Biochemist: The target is a tRNA nucleotidyltransferase domain 2 family protein from Clostridioides difficile.

Target sequence: MKRLKYDNYTINKVLILIQYHDYRIEPKRKIIKKLLNKLEDVGLFEDLIKVNWADTLAKNPKYAKQKILNLIECEKEFKHIINQKECFNLKDLAINGKDLISIGIKPGKDIGHILNKMLEIVINNPELNEKEILKEKALNIYTF

Starting minibinder: MSKREILAELAKEFLKYPNEVYRLLRSILRREDDDDDDDDDIDELWEELLRLAKAFRAVFFKLKRLANS

The two are predicted to dock like this:
Amino acid sequence: MKRLKYDNYTINKVLILIQYHDYRIEPKRKIIKKLLNKLEDVGLFEDLIKVNWADTLAKNPKYAKQKILNLIECEKEFKHIINQKECFNLKDLAINGKDLISIGIKPGKDIGHILNKMLEIVINNPELNEKEILKEKALNIYTF
Amino acid sequence: MSKREILAELAKEFLKYPNEVYRLLRSILRREDDDDDDDDDIDELWEELLRLAKAFRAVFFKLKRLANS
């Protein structure tokens, strides 16, 4: 039973890596955070980098060195994001839907829309992930 | 051997190759920064790296075909 659980986990992990194998990874913090958000598993990002290296070497060995250096920079940016605990998921935001309701935003689809806008702001500017800052920005957005 | 067992074995092999590629690549880059450079040894490491990458793609395509069947 335990071996079958590991086999299913490994199969699913590899299928996700194959799904994302052509994803263009750039050493830009915003792009890496958006990919981390899509993967939902931080460990998959490291595996995906290695898959990308192997795939690049197999396809274009003549030009592989520059792409590999690019991916090394991506790994450095990823480690920085993790070490600094920078926000890339809704769960990492300093505010949630309850906070938005408490300041007068009506429950409903606007809550999710505003939270996604807050996530974009914080992905671009991680220092803005503060409860009072985000509440003020949410109120400014909501009226329009 | 069942389809699931074949997938499990290929998935394990799939994960092995990128780790070996990563290790060799880091070794090559470290040697290029070290002035104790031997071009024949570096060329051999690049050739081994490329062989591993091709083996990886063979496993990759087997997995894609099996997953889509």

Structural biologist: All the structures and binding outcomes here are computational predictions, not measurements.

Biochemist: What does K12->R do? In the binder's first helix, K12 forms a salt bridge with target D7 and sits near the like charge of target R3.

Structural biologist: The mutant scores level with the starting design, which remains the template. Arginine keeps the bridge and loses the close approach to R3. Either positive side chain seems to serve D7.

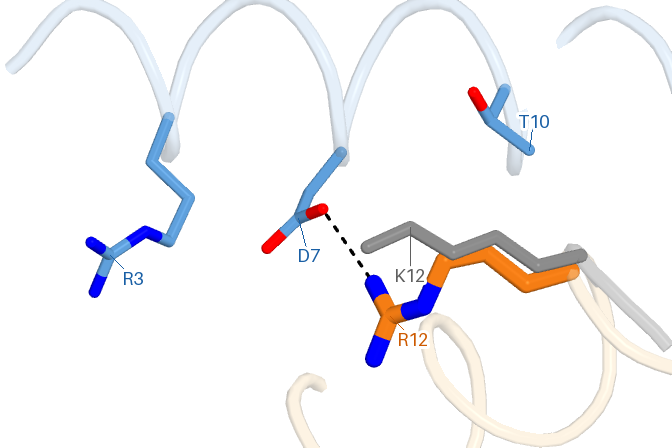
K12->R near target R3, D7 and T10, with the old side chain gray, the new one orange and target residues blue. These views use one predicted model apiece and draw its polar contacts as dashes; the text goes by what most predictions agree on, which may be fewer bonds.

Biochemist: In the second helix, L63 rests against target I18. How does L63->I fare?

Structural biologist: Predicted binding is much stronger, and this mutant becomes the template. Isoleucine keeps I18 and also reaches target V14. It branches closer to the backbone than leucine, which may fit this hydrophobic patch more snugly. Distant contacts shift too: binder L29 and L49 gain target I68 and W53 respectively, while binder Y22 loses W53 and binder W46 loses target L57. The benefit may therefore not be wholly local.

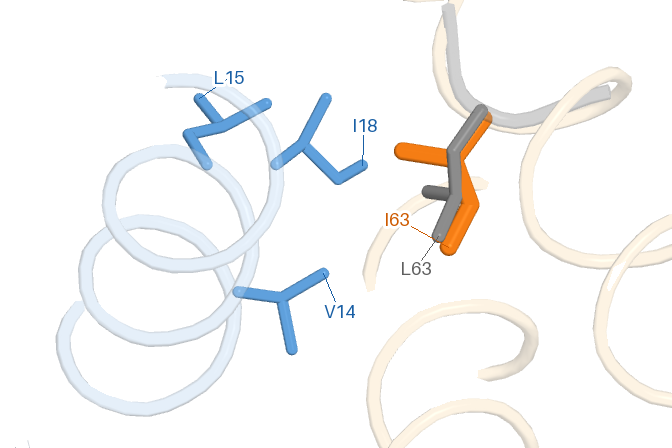
L63->I with target V14, L15 and I18.

Biochemist: L49, also in the second helix, now touches target W53 and L57. What about L49->A?

Structural biologist: It is predicted to boost binding, so the template takes on A49 alongside I63. Alanine only grazes L57, but binder Y22 and R26 now meet W53, and binder L25 meets L57. Other contacts go, including binder V21 with W53 and binder L29 with target I68. Removing bulk plausibly lets the first helix settle differently against the target.

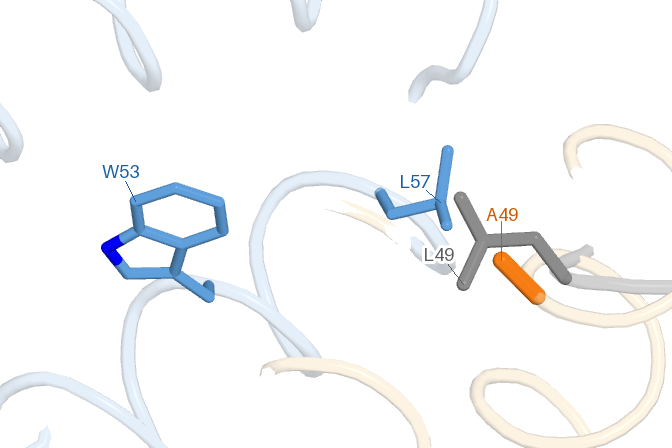
L49->A with target W53 and L57.

Biochemist: V59 in the second helix has no lasting contact with the target. What happens with V59->T?

Structural biologist: The ranking hardly moves, and valine stays. Threonine is similar in shape and makes no lasting contact either, so its hydroxyl apparently has little to offer the interface.

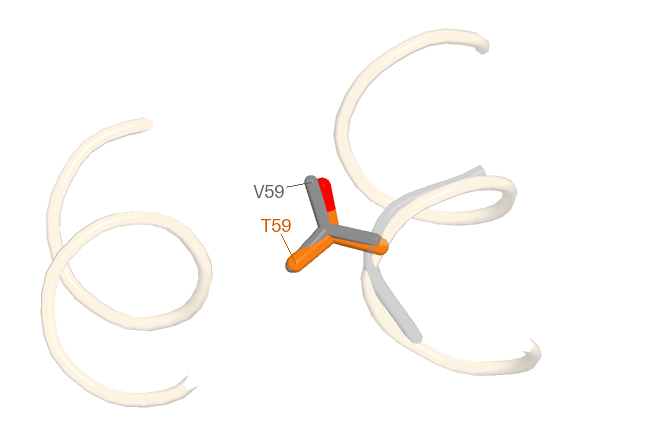
V59->T, with no target residue near enough to draw.

Biochemist: K64->E reverses a charge near the end of that helix, where the lysine lies against target I18.

Structural biologist: The reversal is predicted to be tolerated, without earning a place in the template. Glutamate also touches I18, suggesting that the contact relies on the side chain's carbon stem more than its charged tip.

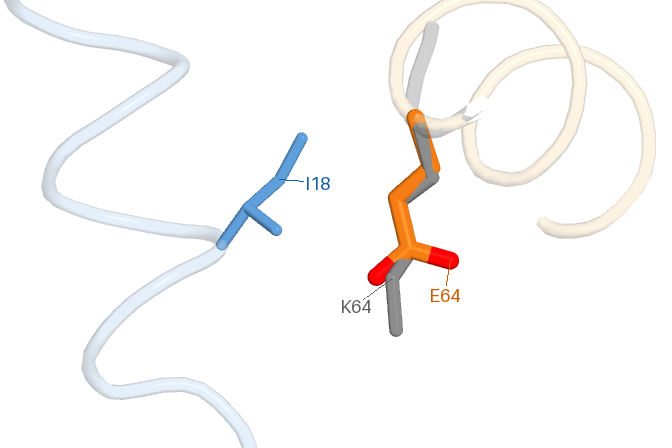
K64->E beside target I18.

Biochemist: F14, in the first helix, nestles among target V14, L17, I18 and V51. How does F14->Y compare?

Structural biologist: It scores about the same, so F14 is retained. Tyrosine holds the same partners, presumably because it presents the same ring. Elsewhere, binder P18 gains target A54 and binder K64 loses I18, with no net benefit.

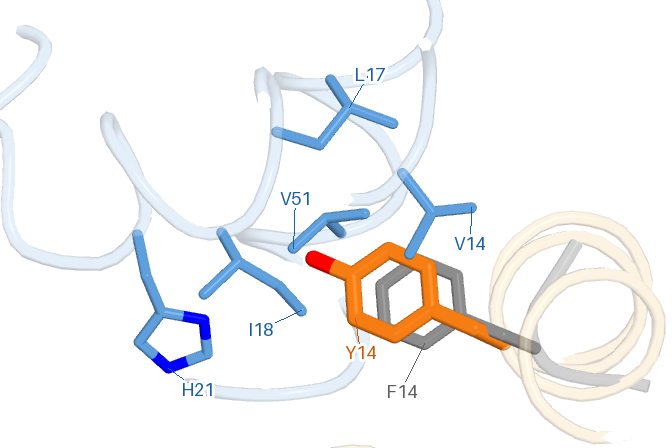
F14->Y among target V14, L17, I18, H21 and V51.

Biochemist: Further along the first helix, L25 contacts target W53, L57 and I68. What comes of L25->F?

Structural biologist: Predicted binding is essentially unchanged, and the template keeps leucine. The ring trades L57 for target I72. Binder W46 gains target K65, while binder Y22 and R26 lose contact with target E75 and W53 respectively. The gains and losses may simply cancel.

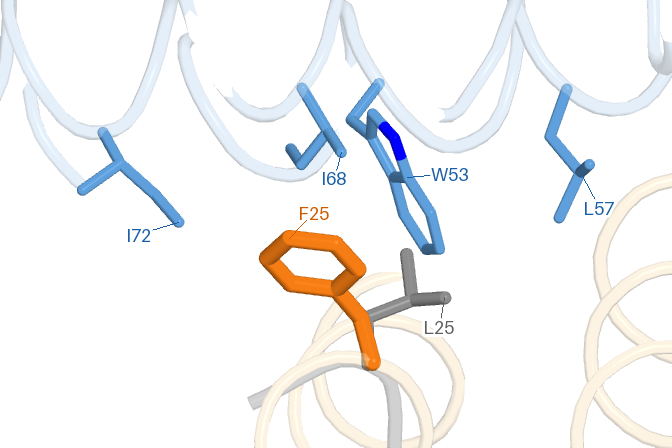
L25->F with target W53, L57, I68 and I72.

Biochemist: Its neighbor R26 leans on target W53 and forms a salt bridge with target E75. And R26->K?

Structural biologist: That mutant ranks alongside the template and is not adopted. Lysine only brushes E75 and leaves W53, while binder L25 loses target L57 and binder W46 gains target K65. Arginine's bridge looks attractive but appears dispensable.

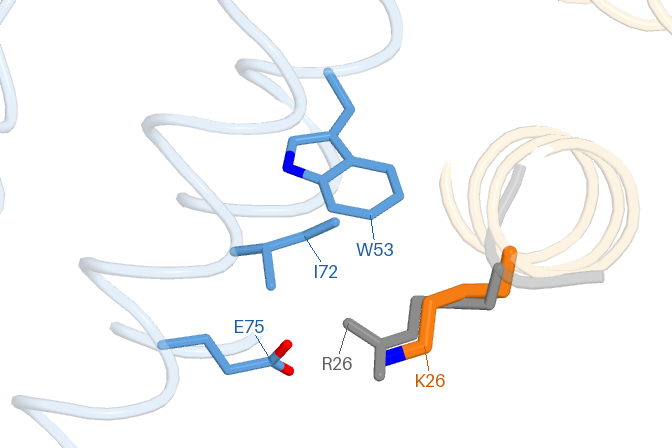
R26->K with target W53, I72 and E75.

Biochemist: Near the binder's N-terminus, R4 donates a hydrogen bond to target N8. What is the effect of R4->S?

Structural biologist: There is no appreciable effect on the ranking, and R4 remains. The short serine makes only glancing contact with target N8 and I11. The lost hydrogen bond probably contributes little, as is common where water can compete.

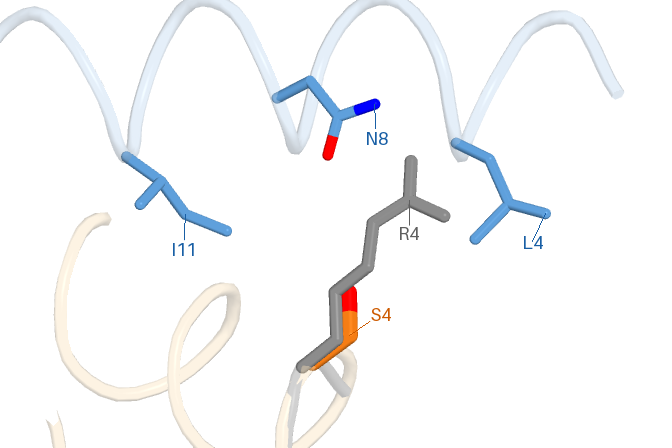
R4->S near target L4, N8 and I11.

Biochemist: Back at L25, against target W53, L57 and I68, how does L25->I do?

Structural biologist: It scores on a par with leucine, which stays. Isoleucine keeps W53 and I68 but loses L57, and binder P18 picks up target A54. Together with the phenylalanine mutant, this suggests the site accepts hydrophobic side chains of several shapes.

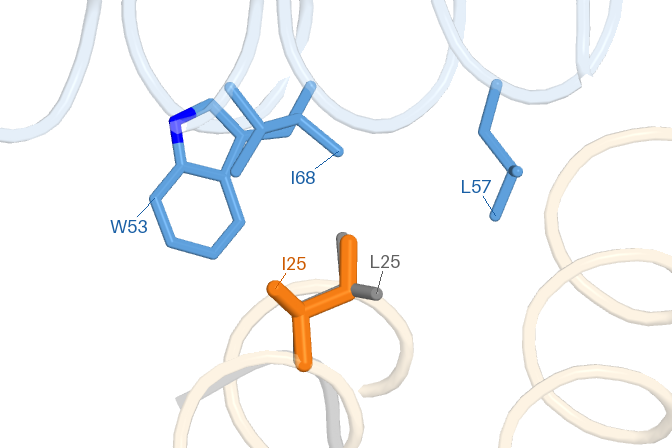
L25->I with target W53, L57 and I68.

Biochemist: R4->V puts a small hydrophobic residue in place of the hydrogen bond donor to target N8. What follows?

Structural biologist: Predicted binding holds steady, and so does the template. Like serine, valine just skims target N8 and I11. It seems too short to make use of the hydrophobic surface there.

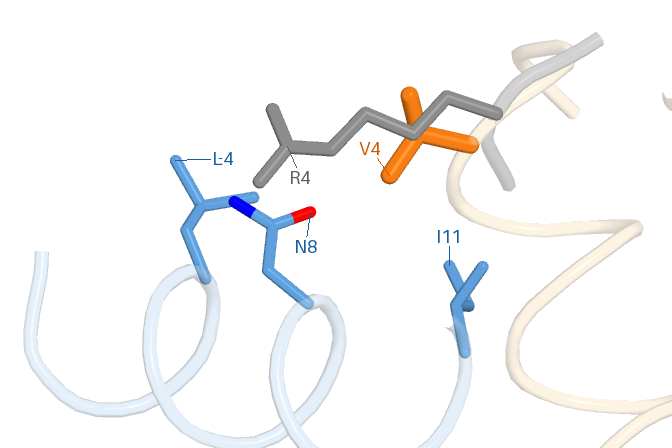
R4->V near target L4, N8 and I11.

Biochemist: What about F14->H, at the ring that contacts target V14, L17, I18 and V51?

Structural biologist: This substitution is predicted to diminish binding and is dropped. Histidine keeps V14 and L17 but loses I18 and V51. Its smaller, more polar ring probably covers this greasy patch poorly. Tyrosine is tolerated, so a polar group seems acceptable provided the full benzene ring is still there.

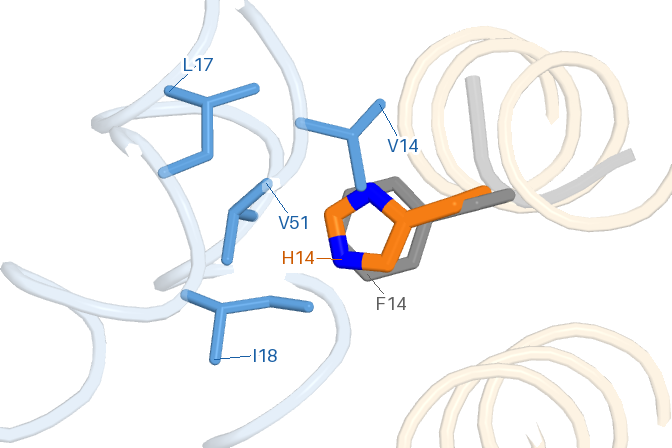
F14->H among target V14, L17, I18 and V51.

Biochemist: R4->W replaces the arginine bonded to target N8 with a large aromatic residue. Where does that rank?

Structural biologist: About even with the template, so it is not carried forward. Tryptophan does lie against target N8 and I11, but the extra contact at this end of the helix brings no evident reward.

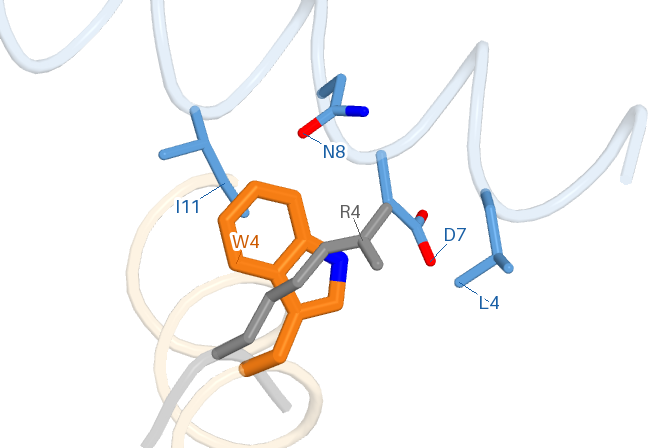
R4->W with target L4, D7, N8 and I11.

Biochemist: And R4->K, which keeps a positive charge at that hydrogen bond to target N8?

Structural biologist: It scores neither above nor below the template, and arginine stays. Lysine preserves the hydrogen bond. Since serine, valine and tryptophan do as well without it, the position appears largely indifferent to side chain chemistry.

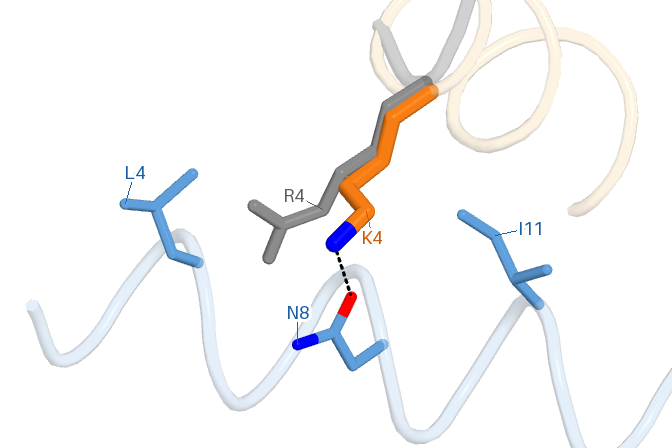
R4->K near target L4, N8 and I11.

Biochemist: In the second helix, R57 bridges to target D55 and touches target A58 and K59, the latter a like charge. How does R57->H fare?

Structural biologist: It is predicted to be tolerated but no better, leaving R57 in place. Histidine hydrogen bonds to D55 and still touches A58 and K59. Giving up the salt bridge may be offset by relieving the repulsion from K59.

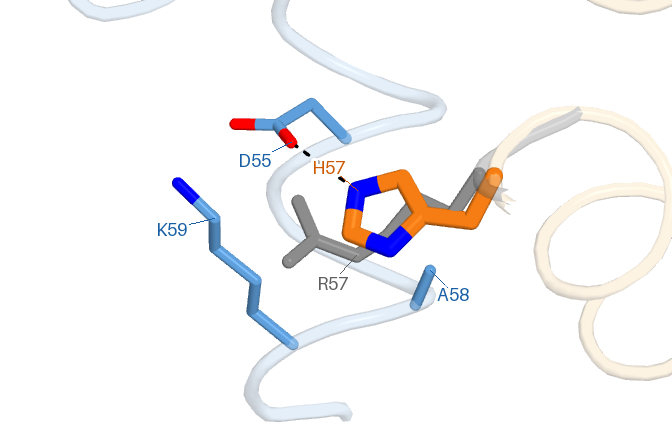
R57->H with target D55, A58 and K59.

Biochemist: What does K64->R change, where the lysine touches target I18?

Structural biologist: Very little in the ranking, so the template is unaltered. Arginine touches I18 just as lysine and glutamate do, which supports the idea that charge matters little here.

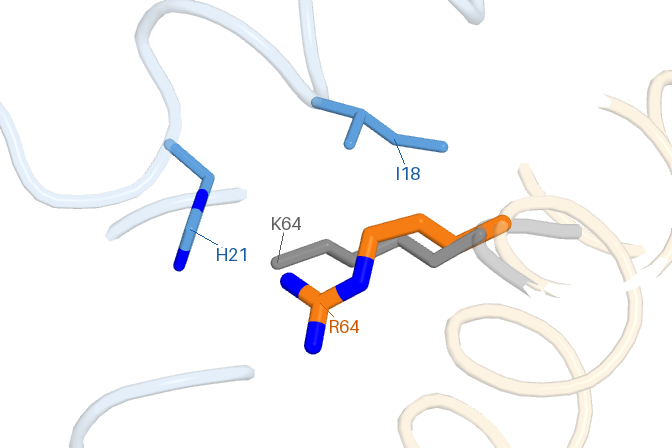
K64->R with target I18 and H21.

Biochemist: P18 lies within the first helix, against target K50 and V51. What happens with P18->M?

Structural biologist: The mutant ranks better and becomes the template, keeping A49 and I63. Methionine retains K50 and V51 and extends to target D47. Binder L29 and W46 both gain target K65, while binder F56 loses target D55. The longer, flexible side chain may fill the site more fully, and replacing proline restores a backbone NH that could steady the helix. This mutant cannot separate those explanations.

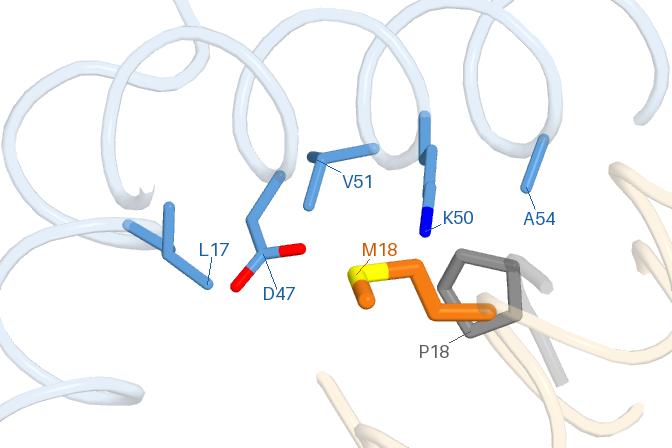
P18->M with target L17, D47, K50, V51 and A54.

Biochemist: L7, early in the first helix, rests on target I11. How does L7->I compare?

Structural biologist: Predicted binding is about equal, and leucine is kept. Isoleucine still touches I11, which binder R4 gains and binder A11 loses. The same swap that helps at position 63 seems merely to redistribute contacts here.

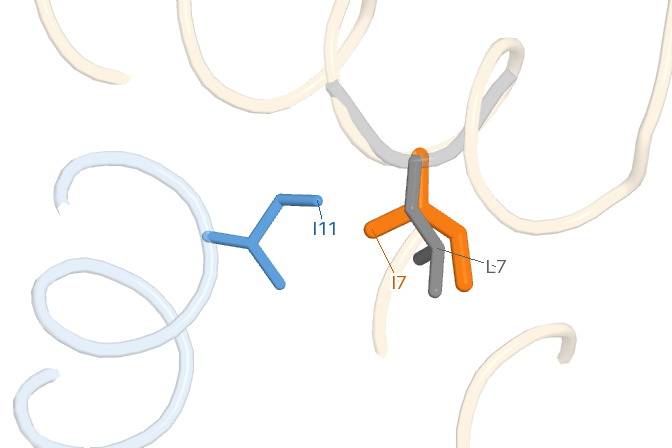
L7->I beside target I11.

Biochemist: Which design comes out best overall?

Structural biologist: The one combining L63->I, L49->A and P18->M. It scores far above the starting design, and its interface is predicted with confidence.

Final sequence: MSKREILAELAKEFLKYMNEVYRLLRSILRREDDDDDDDDDIDELWEEALRLAKAFRAVFFKIKRLANS

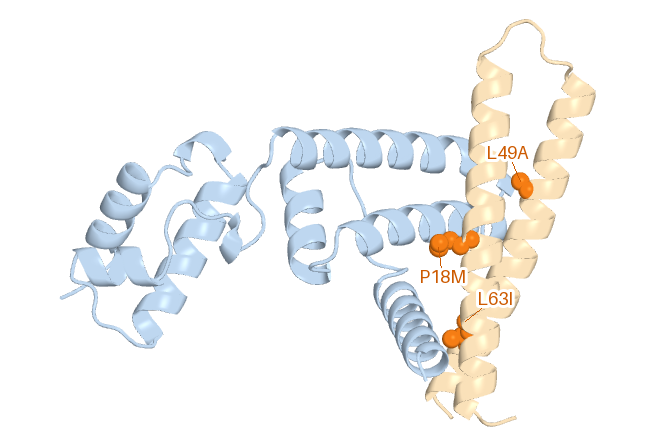
The whole final complex, with the target pale blue, the binder pale orange and side chains that differ from the start shown as orange spheres.

Biochemist: So what does this target want from a binder?

Structural biologist: The predictions favor well-fitted hydrophobic side chains over target V14, L17, I18 and V51. That means phenylalanine or tyrosine at binder position 14, isoleucine over leucine at 63, and methionine over proline at 18. Binder F56 and F60 also cover this region, though they are untested.

Around target W53 and L57, the predictions favor a hydrophobic residue at binder position 25, where leucine, isoleucine and phenylalanine all serve, and a small alanine at 49. Binder Y22, L29, W46 and L50 contribute contacts there too, but are likewise untested.

The polar positions tried are more forgiving. Binder positions 4 and 64 accept quite different side chains, 12 and 26 take either lysine or arginine, and 57 takes arginine or histidine opposite target D55. The predictions argue against a smaller polar ring at 14, leucine's bulk at 49 and proline at 18. They also caution against judging a substitution by its own contacts alone, since alanine at 49 touches less of the target and still ranks better.